Mutating a minibinder against the ferric uptake regulation protein

The starting design is a 91-residue helical minibinder that lays its first two helices against the bacterial ferric uptake regulation protein. Every effect on binding described here comes from structure prediction, as do the structures themselves, and none has been measured in a laboratory.

Target sequence: MRTDRWFSDVEEYVKNAGHFRIHDILLLMNQGGLSISRASVYRAIDKLLKSGKIVQVSNGKERYFEYVQEKIHYHFRCKKCGKLLEFFFENIEKAIKESSRKLKIILTDQKLVLEGYCSRCSRVRK

Starting binder sequence: QNRLLNLIKIFIRLIARPGVKVTKENVEFLADKLKGFFDLSEKIKEEAKEVLEEARKAKSEKDLEKLYKKAEKIAKKAKKENGGAMIRNAV

Computed backbone of the complex, before any changes:
Amino acid sequence: MRTDRWFSDVEEYVKNAGHFRIHDILLLMNQGGLSISRASVYRAIDKLLKSGKIVQVSNGKERYFEYVQEKIHYHFRCKKCGKLLEFFFENIEKAIKESSRKLKIILTDQKLVLEGYCSRCSRVRK
Amino acid sequence: QNRLLNLIKIFIRLIARPGVKVTKENVEFLADKLKGFFDLSEKIKEEAKEVLEEARKAKSEKDLEKLYKKAEKIAKKAKKENGGAMIRNAV
């Protein structure tokens, strides 16, 4: 038997969690009654970091982790309610690639944060 | 790639493990977390909560497969409501 029986469960969770902090996982496992130990969570996170499967990110005030994804995805923040959306549109990626080709630049990283008003707040704003 | 469906299925499997005692309060907490992660309506959250409640009583793989199908329906409803949005974290 593996000495870390919870690694796959932690990995599957973080693959699907979007942005997360370690204590969010610990709280979930404890308050959700899922009975995964603190030590198992930390071992899994350490293993995922060392293998490059998760990375640390920052939004300026807080540090989060995210699972490394093959597809580029973007963030939207609502200026009124603070709602944060994660989204992906293939047409945006195609436009960026075409523009970089026309400009003859090489993009090695893409970090895009859009701001505006979410569907709820845009109905009220005007 | 449907993160909501995957997380519901993960929670179903973990809740249904032999020897694990997940309470109704625990299920409410998990359902509330799903709601916050995916910006679910209260109706969708309650449907997910009911599936997780049933997982507390699941005894066979056949029980789990039935629950997975219910989770698929929930995820489809949520996708329609959210226009394909994946993850939401309120600041």

The binder's first helix runs along target Asp9, Glu12, Tyr13 and Asn16, with its Phe11 reaching across to target Leu28 and Leu34. Its second helix covers target Leu27, Leu28 and the loop from Gln31 to Leu34. At the edge, binder Arg3 and Asp39 form salt bridges with target Glu86 and Lys83, respectively. Each mutant is made from, and compared with, the best design so far, called the parent. Mutations are always in the binder.

1. Arginine 3 to glutamine with isoleucine 10 to valine leaves predicted binding about the same. Gln3 still touches target Asn16 but loses the hydrogen bond to Gln69 and the salt bridge to Glu86, while Val10 stays against target Glu12. Binder Met86 gains a backbone hydrogen bond with target Phe88, which may compensate. The parent stays.

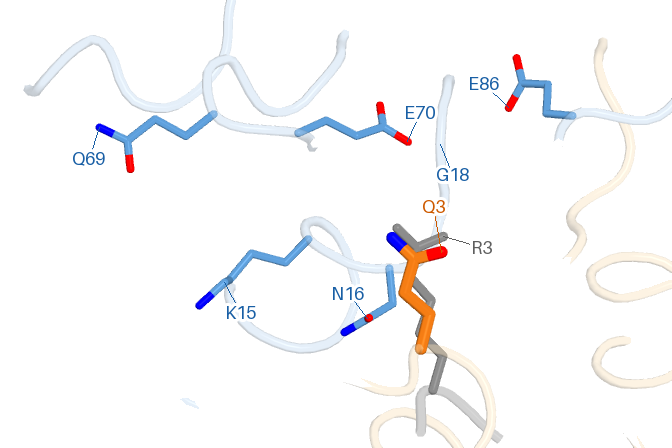
Arginine 3 to glutamine near target Asn16, Gln69 and Glu86, with the old side chain gray, the new one orange and target residues blue. Each close-up shows one of several predicted models, with close polar atoms joined by dashes; the text goes by what most predictions agree on, which may be fewer bonds.

2. Phenylalanine 11 to tyrosine with isoleucine 15 to asparagine is predicted to weaken binding greatly, and the model cannot place the binder reliably. Phe11 lay against target Leu28 and Leu34, and Ile15 grazed the latter. Both mutations bring polar groups to a greasy patch, where they would probably shed water without finding new partners.

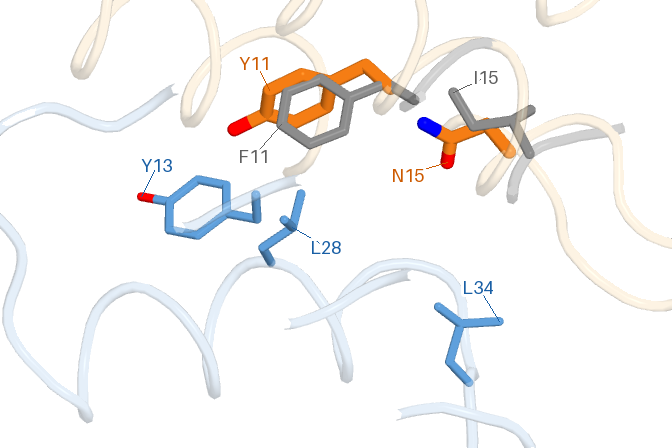
Phenylalanine 11 to tyrosine and isoleucine 15 to asparagine, with target Tyr13, Leu28 and Leu34.

3. With asparagine 6 to methionine and leucine 30 to glutamate, the modelled interface deteriorates sharply and the docking becomes uncertain. Methionine cannot reproduce the hydrogen bond from Asn6 to target Asn16, and glutamate brings a charge to where Leu30 met target Leu28, Gly32 and Leu34. Either could be responsible.

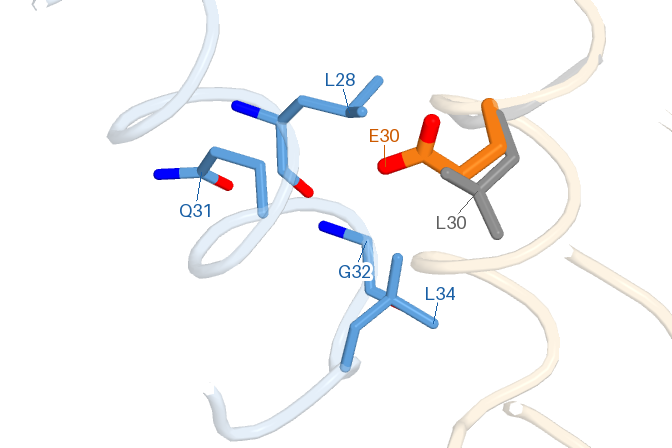
Leucine 30 to glutamate, overlaid on the parent's pose, with target Leu28, Gln31, Gly32 and Leu34.

4. Valine 22 to glycine with phenylalanine 29 to tryptophan gives weaker predicted binding, with no dependable placement. Phe29 rested on target Leu27, Leu28 and Gln31, where a larger ring may not fit. Val22 only brushed target Gly32 and Gly33, but glycine could loosen the binder's loop.

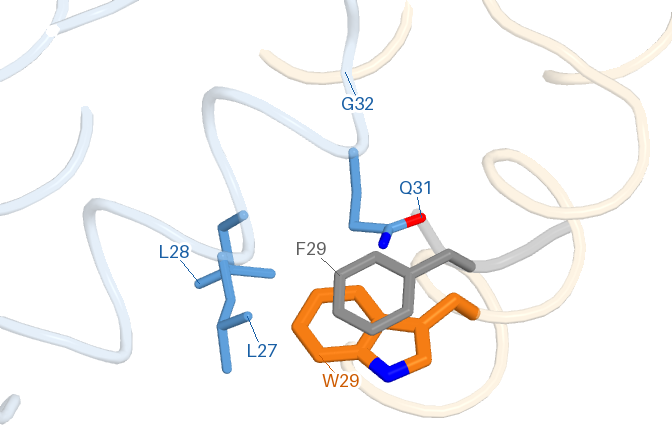
Phenylalanine 29 to tryptophan, with target Leu27, Leu28, Gln31 and Gly32.

5. Asparagine 26 to glutamine, leucine 30 to phenylalanine, phenylalanine 37 to isoleucine and arginine 88 to isoleucine together leave predicted binding essentially unchanged. Gln26 keeps the hydrogen bond to the backbone of target Gln31, Phe30 still covers target Leu28 and Leu34, and position 37 trades target Tyr13 for Ala17. Ile88 gains a backbone hydrogen bond with target Glu86, and binder Lys33 a salt bridge with target Asp24. Lost contacts with target Gln31, Gly32 and Gly33 may offset these gains, and the parent is retained.

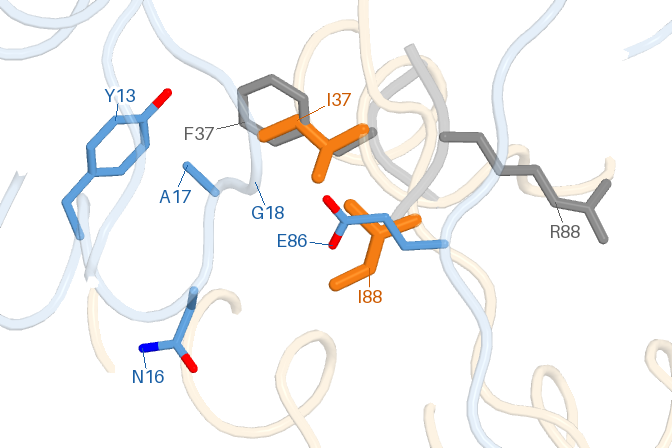
Arginine 88 to isoleucine and phenylalanine 37 to isoleucine, with the parent overlaid on the mutant's pose, near target Tyr13, Ala17 and Glu86.

6. Arginine 17 to leucine with aspartate 39 to asparagine makes predicted binding much weaker, and no convincing complex emerges. Arg17 lay against target Trp6, and Asp39 paired with target Lys83. Two charges disappear at once, so their contributions cannot be separated.

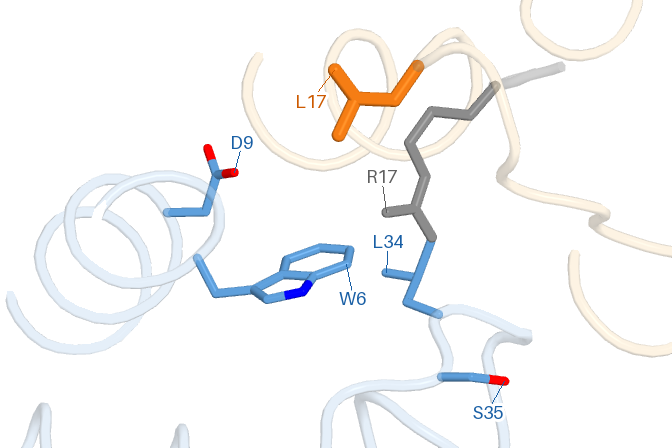
Arginine 17 to leucine, with target Trp6, Asp9, Leu34 and Ser35.

7. Phenylalanine 11 to tyrosine, leucine 30 to alanine, lysine 33 to aspartate and alanine 90 to tyrosine are together predicted to weaken binding severely, leaving the binder's position unresolved. The first three all touched target Leu28, so its cover probably suffers from an added hydroxyl and two shorter side chains. Asp33 might also repel target Asp24. Ala90 had no consistent contact to lose.

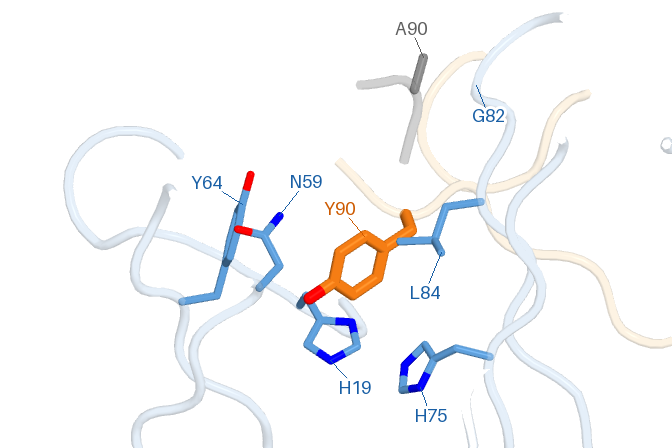
Alanine 90 to tyrosine, overlaid on the parent's pose, near target His19, Tyr64 and Leu84.

8. Arginine 88 to asparagine with alanine 90 to serine is predicted to strengthen binding. Arg88 grazed target Leu84 and Leu85, and Asn88 extends that light contact to Asn16, Ala17 and Gly18. Ser90 settles against target Gly18 and His19, hydrogen bonding to the latter's backbone. Small polar residues seem to suit this exposed loop, though neither is tested alone. This mutant becomes the parent.

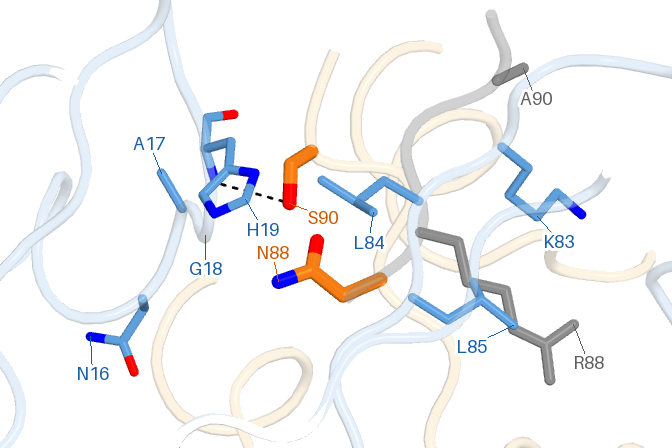
Arginine 88 to asparagine and alanine 90 to serine, with target Asn16 through His19 and Lys83 through Leu85.

9. After arginine 3 to tyrosine and asparagine 6 to arginine, predicted binding is far weaker and the pose is unreliable. Both original residues touched target Asn16. Tyrosine cannot make the salt bridge to target Glu86, and arginine is probably too long to copy the hydrogen bond made by Asn6.

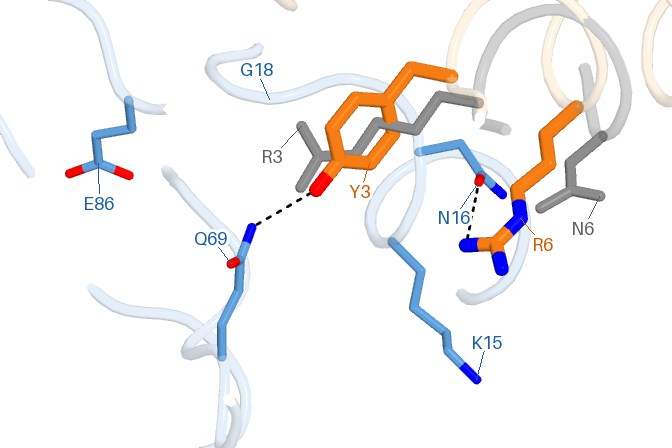
Arginine 3 to tyrosine and asparagine 6 to arginine, with target Asn16, Gln69 and Glu86.

10. Arginine 3 to threonine with asparagine 6 to tyrosine causes a large deterioration in the modelled interface, again without a trustworthy pose. The same contacts with target Asn16 and Glu86 are at stake. Since mutant 1 tolerated the loss of Arg3, suspicion falls more on replacing Asn6, whose compact amide pairs with the target's.

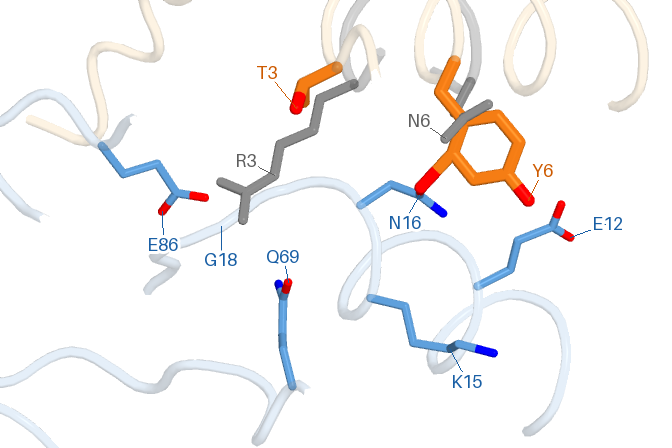
Arginine 3 to threonine and asparagine 6 to tyrosine, with target Glu12, Asn16 and Glu86.

11. With isoleucine 10 to phenylalanine, valine 20 to phenylalanine, leucine 30 to tyrosine and methionine 86 to asparagine, the modelled interface improves. Phe10 spans target Asp9, Glu12 and Tyr13, where isoleucine reached only Glu12. Phe20 covers target Gln31, Gly32 and Leu34, where valine merely brushed Gly33. Tyr30 gives up target Gly32 and Leu34 but meets Gln31 and hydrogen bonds to the Leu28 backbone, while Asn86 remains peripheral. The binder shifts: its Lys21 gains a backbone hydrogen bond with target Gly32, its Phe11 draws away from the two target leucines, and its Arg13 loses a salt bridge with target Asp9. Broader aromatic coverage plausibly outweighs these losses, and all four mutations are carried forward.

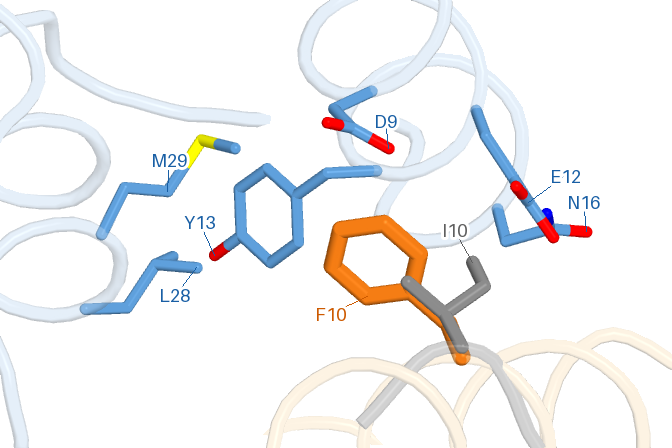
Isoleucine 10 to phenylalanine, with target Asp9, Glu12, Tyr13 and Met29.

12. Phenylalanine 11 to tryptophan, arginine 17 to leucine, lysine 21 to leucine and phenylalanine 38 to arginine make predicted binding far weaker, with no settled docking. Arg17 pairs with target Asp9 in this parent, which leucine cannot do. Lys21 bonded to target Gly32 through its backbone, which leucine could in principle preserve. Phe11 and Phe38 touched the target only lightly, but replacing them may disturb the binder's own packing.

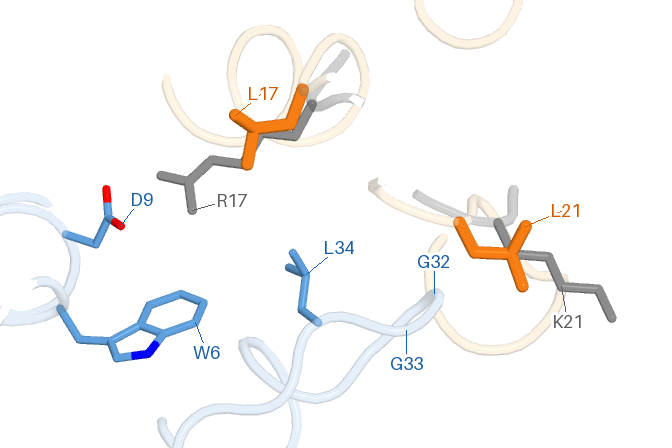
Arginine 17 to leucine and lysine 21 to leucine, overlaid on the parent's pose, with target Trp6, Asp9 and Gly32.

13. Arginine 3 to isoleucine, asparagine 6 to serine, arginine 17 to glutamate and valine 91 to isoleucine are predicted to weaken binding drastically, and the model finds no clear placement. Glu17 would face target Asp9 with a like charge, Ile3 cannot bond to target Gln69 or Glu86, and Ser6 may fall short of target Asn16. Val91 only skimmed target Arg21.

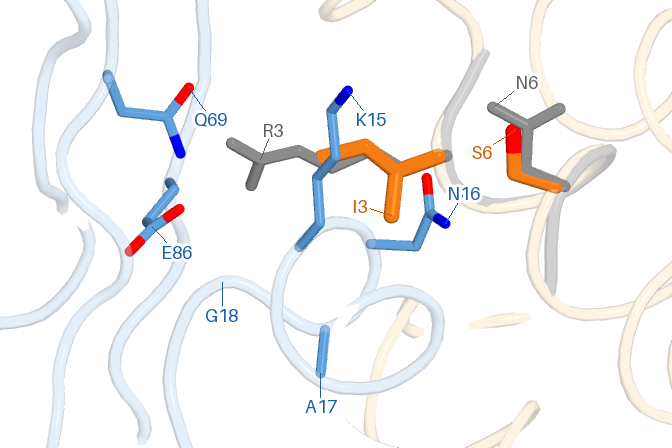
Arginine 3 to isoleucine and asparagine 6 to serine, overlaid on the parent's pose, with target Asn16, Gln69 and Glu86.

14. On changing phenylalanine 10 to glutamate and phenylalanine 20 to leucine, the modelled interface deteriorates badly and the pose is in doubt. Glu10 would put a carboxylate beside target Asp9 and Glu12, making repulsion likely. Leu20 also offers less surface to the target's loop at Gln31, Gly32 and Leu34.

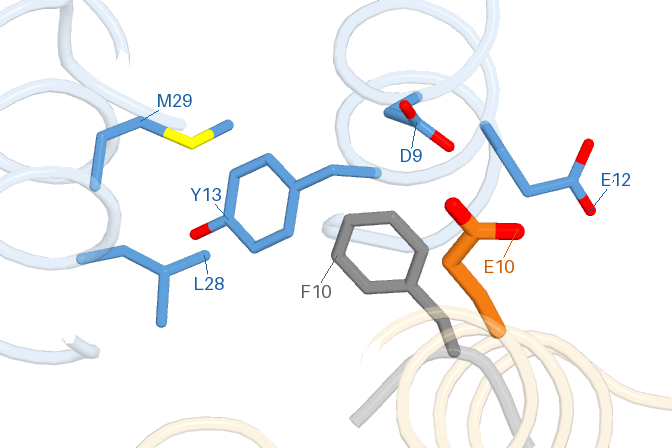
Phenylalanine 10 to glutamate, with target Asp9, Glu12 and Tyr13.

15. Phenylalanine 37 to isoleucine with leucine 64 to lysine gives stronger predicted binding. Ile37 touches target Tyr13 and Ala17 just as phenylalanine did, position 64 makes no consistent target contact either way, and binder Phe11 gains contact with target Tyr13. The contacts explain little here, and Ile37 also appeared in mutant 5 without a net gain. Both mutations pass into the parent.

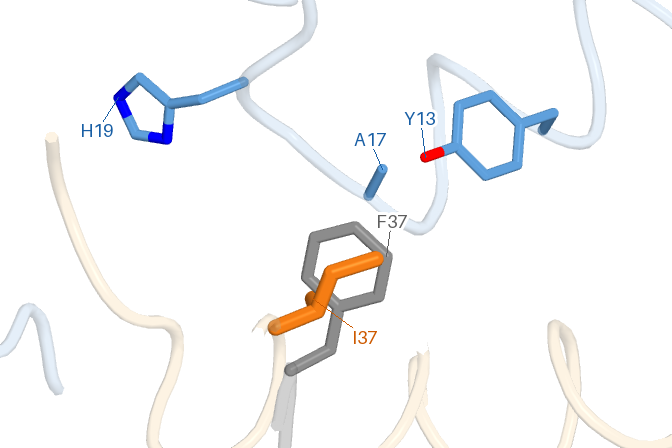
Phenylalanine 37 to isoleucine, with target Tyr13, Ala17 and His19.

16. Asparagine 6 to arginine, arginine 17 to aspartate, phenylalanine 29 to aspartate and glutamate 81 to glutamine leave predicted binding much weaker and the complex poorly defined. Three contacts are threatened together: the hydrogen bond to target Asn16, the salt bridge to target Asp9, and the ring against target Leu27, Leu28 and Gln31. Glu81 had no regular partner on the target.

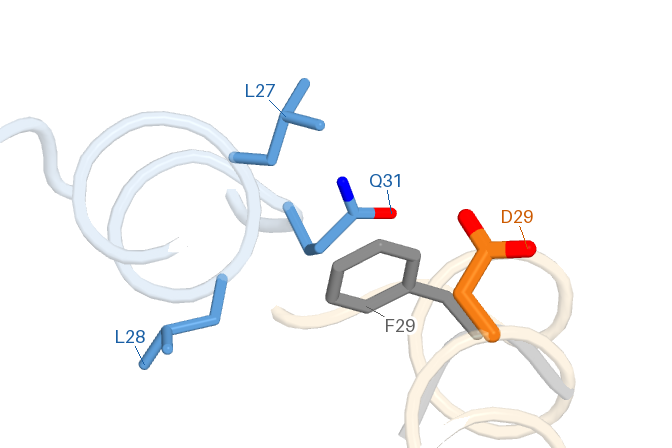
Phenylalanine 29 to aspartate, overlaid on the parent's pose, with target Leu27, Leu28 and Gln31.

17. Phenylalanine 20 to valine with tyrosine 30 to leucine, restoring both starting residues, is predicted to weaken binding. Phe20 lay against target Met29, Gly32 and Leu34 and made a backbone hydrogen bond with Gly33, whereas valine only grazes Gly33. Leu30 still touches target Leu28 but cannot bond to its backbone. Binder Phe11 returns from target Tyr13 to Leu28 and Leu34, apparently without making up the difference.

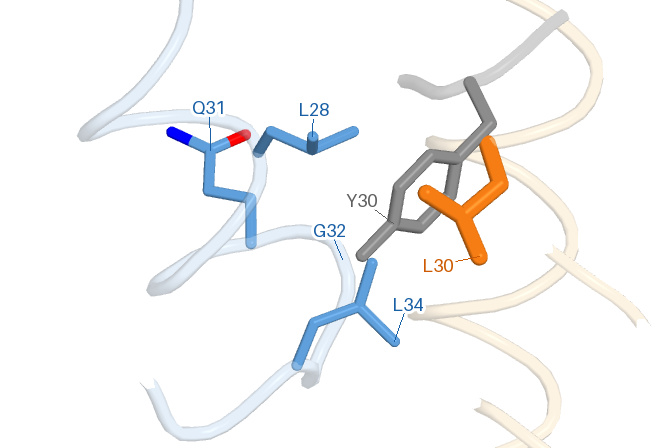
Tyrosine 30 to leucine, with target Leu28, Gln31, Gly32 and Leu34.

18. With phenylalanine 20 to glycine and tyrosine 30 to leucine, the modelled interface deteriorates. Gly20 has no lasting target contact, and Leu30 keeps only target Leu28. The pose shifts, and although binder Asn26 gains a hydrogen bond to target Gln31, binder Leu14 and Ala85 leave target Met29 and Phe89. As in mutant 17, the aromatic pair appears to matter, but its members are not separated.

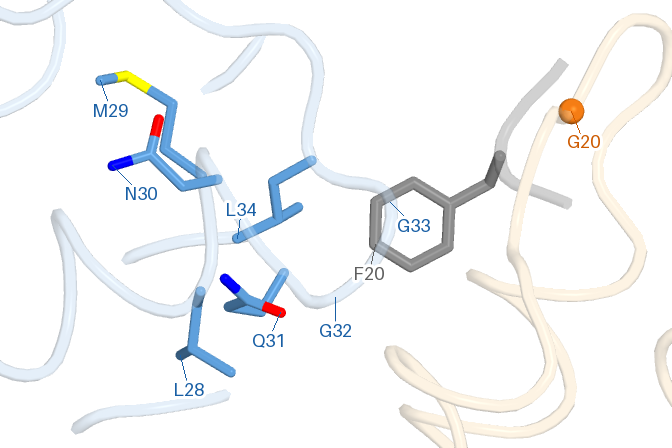
Phenylalanine 20 to glycine, with target Leu28 through Leu34.

19. Phenylalanine 10 to tryptophan with alanine 85 to leucine gives weaker predicted binding. Trp10 hydrogen bonds to the backbone of target Asp9 and reaches Met29 as well as Glu12 and Tyr13. However, binder Phe11 and Ile37 lose target Tyr13, and binder Leu14 loses target Met29, suggesting that the larger ring displaces its neighbours. Leu85 also gives up alanine's contact with target Phe89, so the cause may be shared.

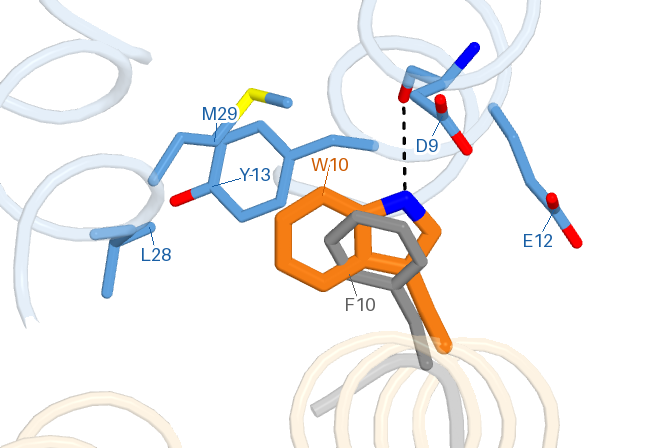
Phenylalanine 10 to tryptophan, with target Asp9, Glu12, Tyr13 and Met29.

The best design is mutant 15, with a confidently modelled interface and much stronger predicted binding than the start. It carries Phe10, Phe20, Tyr30, Ile37, Lys64, Asn86, Asn88 and Ser90.

Final binder sequence: QNRLLNLIKFFIRLIARPGFKVTKENVEFYADKLKGIFDLSEKIKEEAKEVLEEARKAKSEKDKEKLYKKAEKIAKKAKKENGGANINNSV

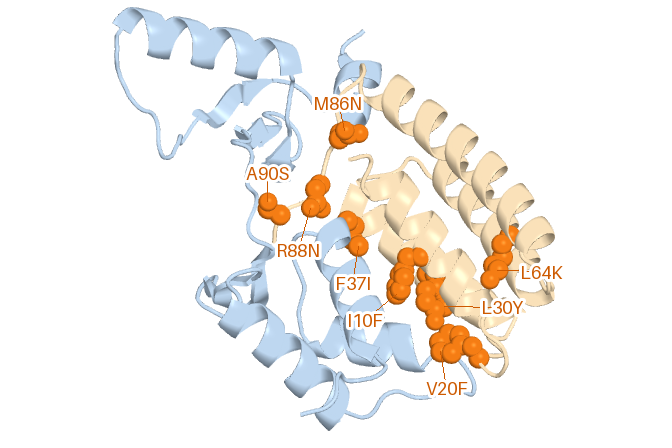
The final complex, with the target pale blue, the binder pale orange and side chains that differ from the start shown as orange spheres.

For this target, the predictions favor a hydrophobic, largely aromatic centre. That means phenylalanine at binder position 10 against target Asp9, Glu12 and Tyr13, phenylalanine at 20 over target Met29 and the glycine-rich loop, and phenylalanine at 29 and tyrosine at 30 around target Leu28, with the tyrosine bonding to its backbone. Binder Leu7, Phe11 and Ile37 complete the cover of target Tyr13.

Around that centre, they favor matched polar partners. Binder Asn6 bonds to target Asn16 and binder Asn26 to the backbone of target Gln31. Binder Arg13, Arg17 and Lys33 meet target Glu12, Asp9 and Asp24, respectively, and binder Asp39 meets target Lys83. In the binder's tail, Asn88 bonds to the backbones of target Ala17 and Glu86, although the earlier Ser90 contact does not persist in the final model.

The predictions argue against acidic residues at binder positions 10, 17, 29, 30 and 33, against replacing Asn6 or Arg17, against tyrosine at 11, against shrinking Phe20 and Tyr30 together, and against tryptophan at 10, 11 or 29. Because every mutant combines mutations, these single-position preferences remain inferences.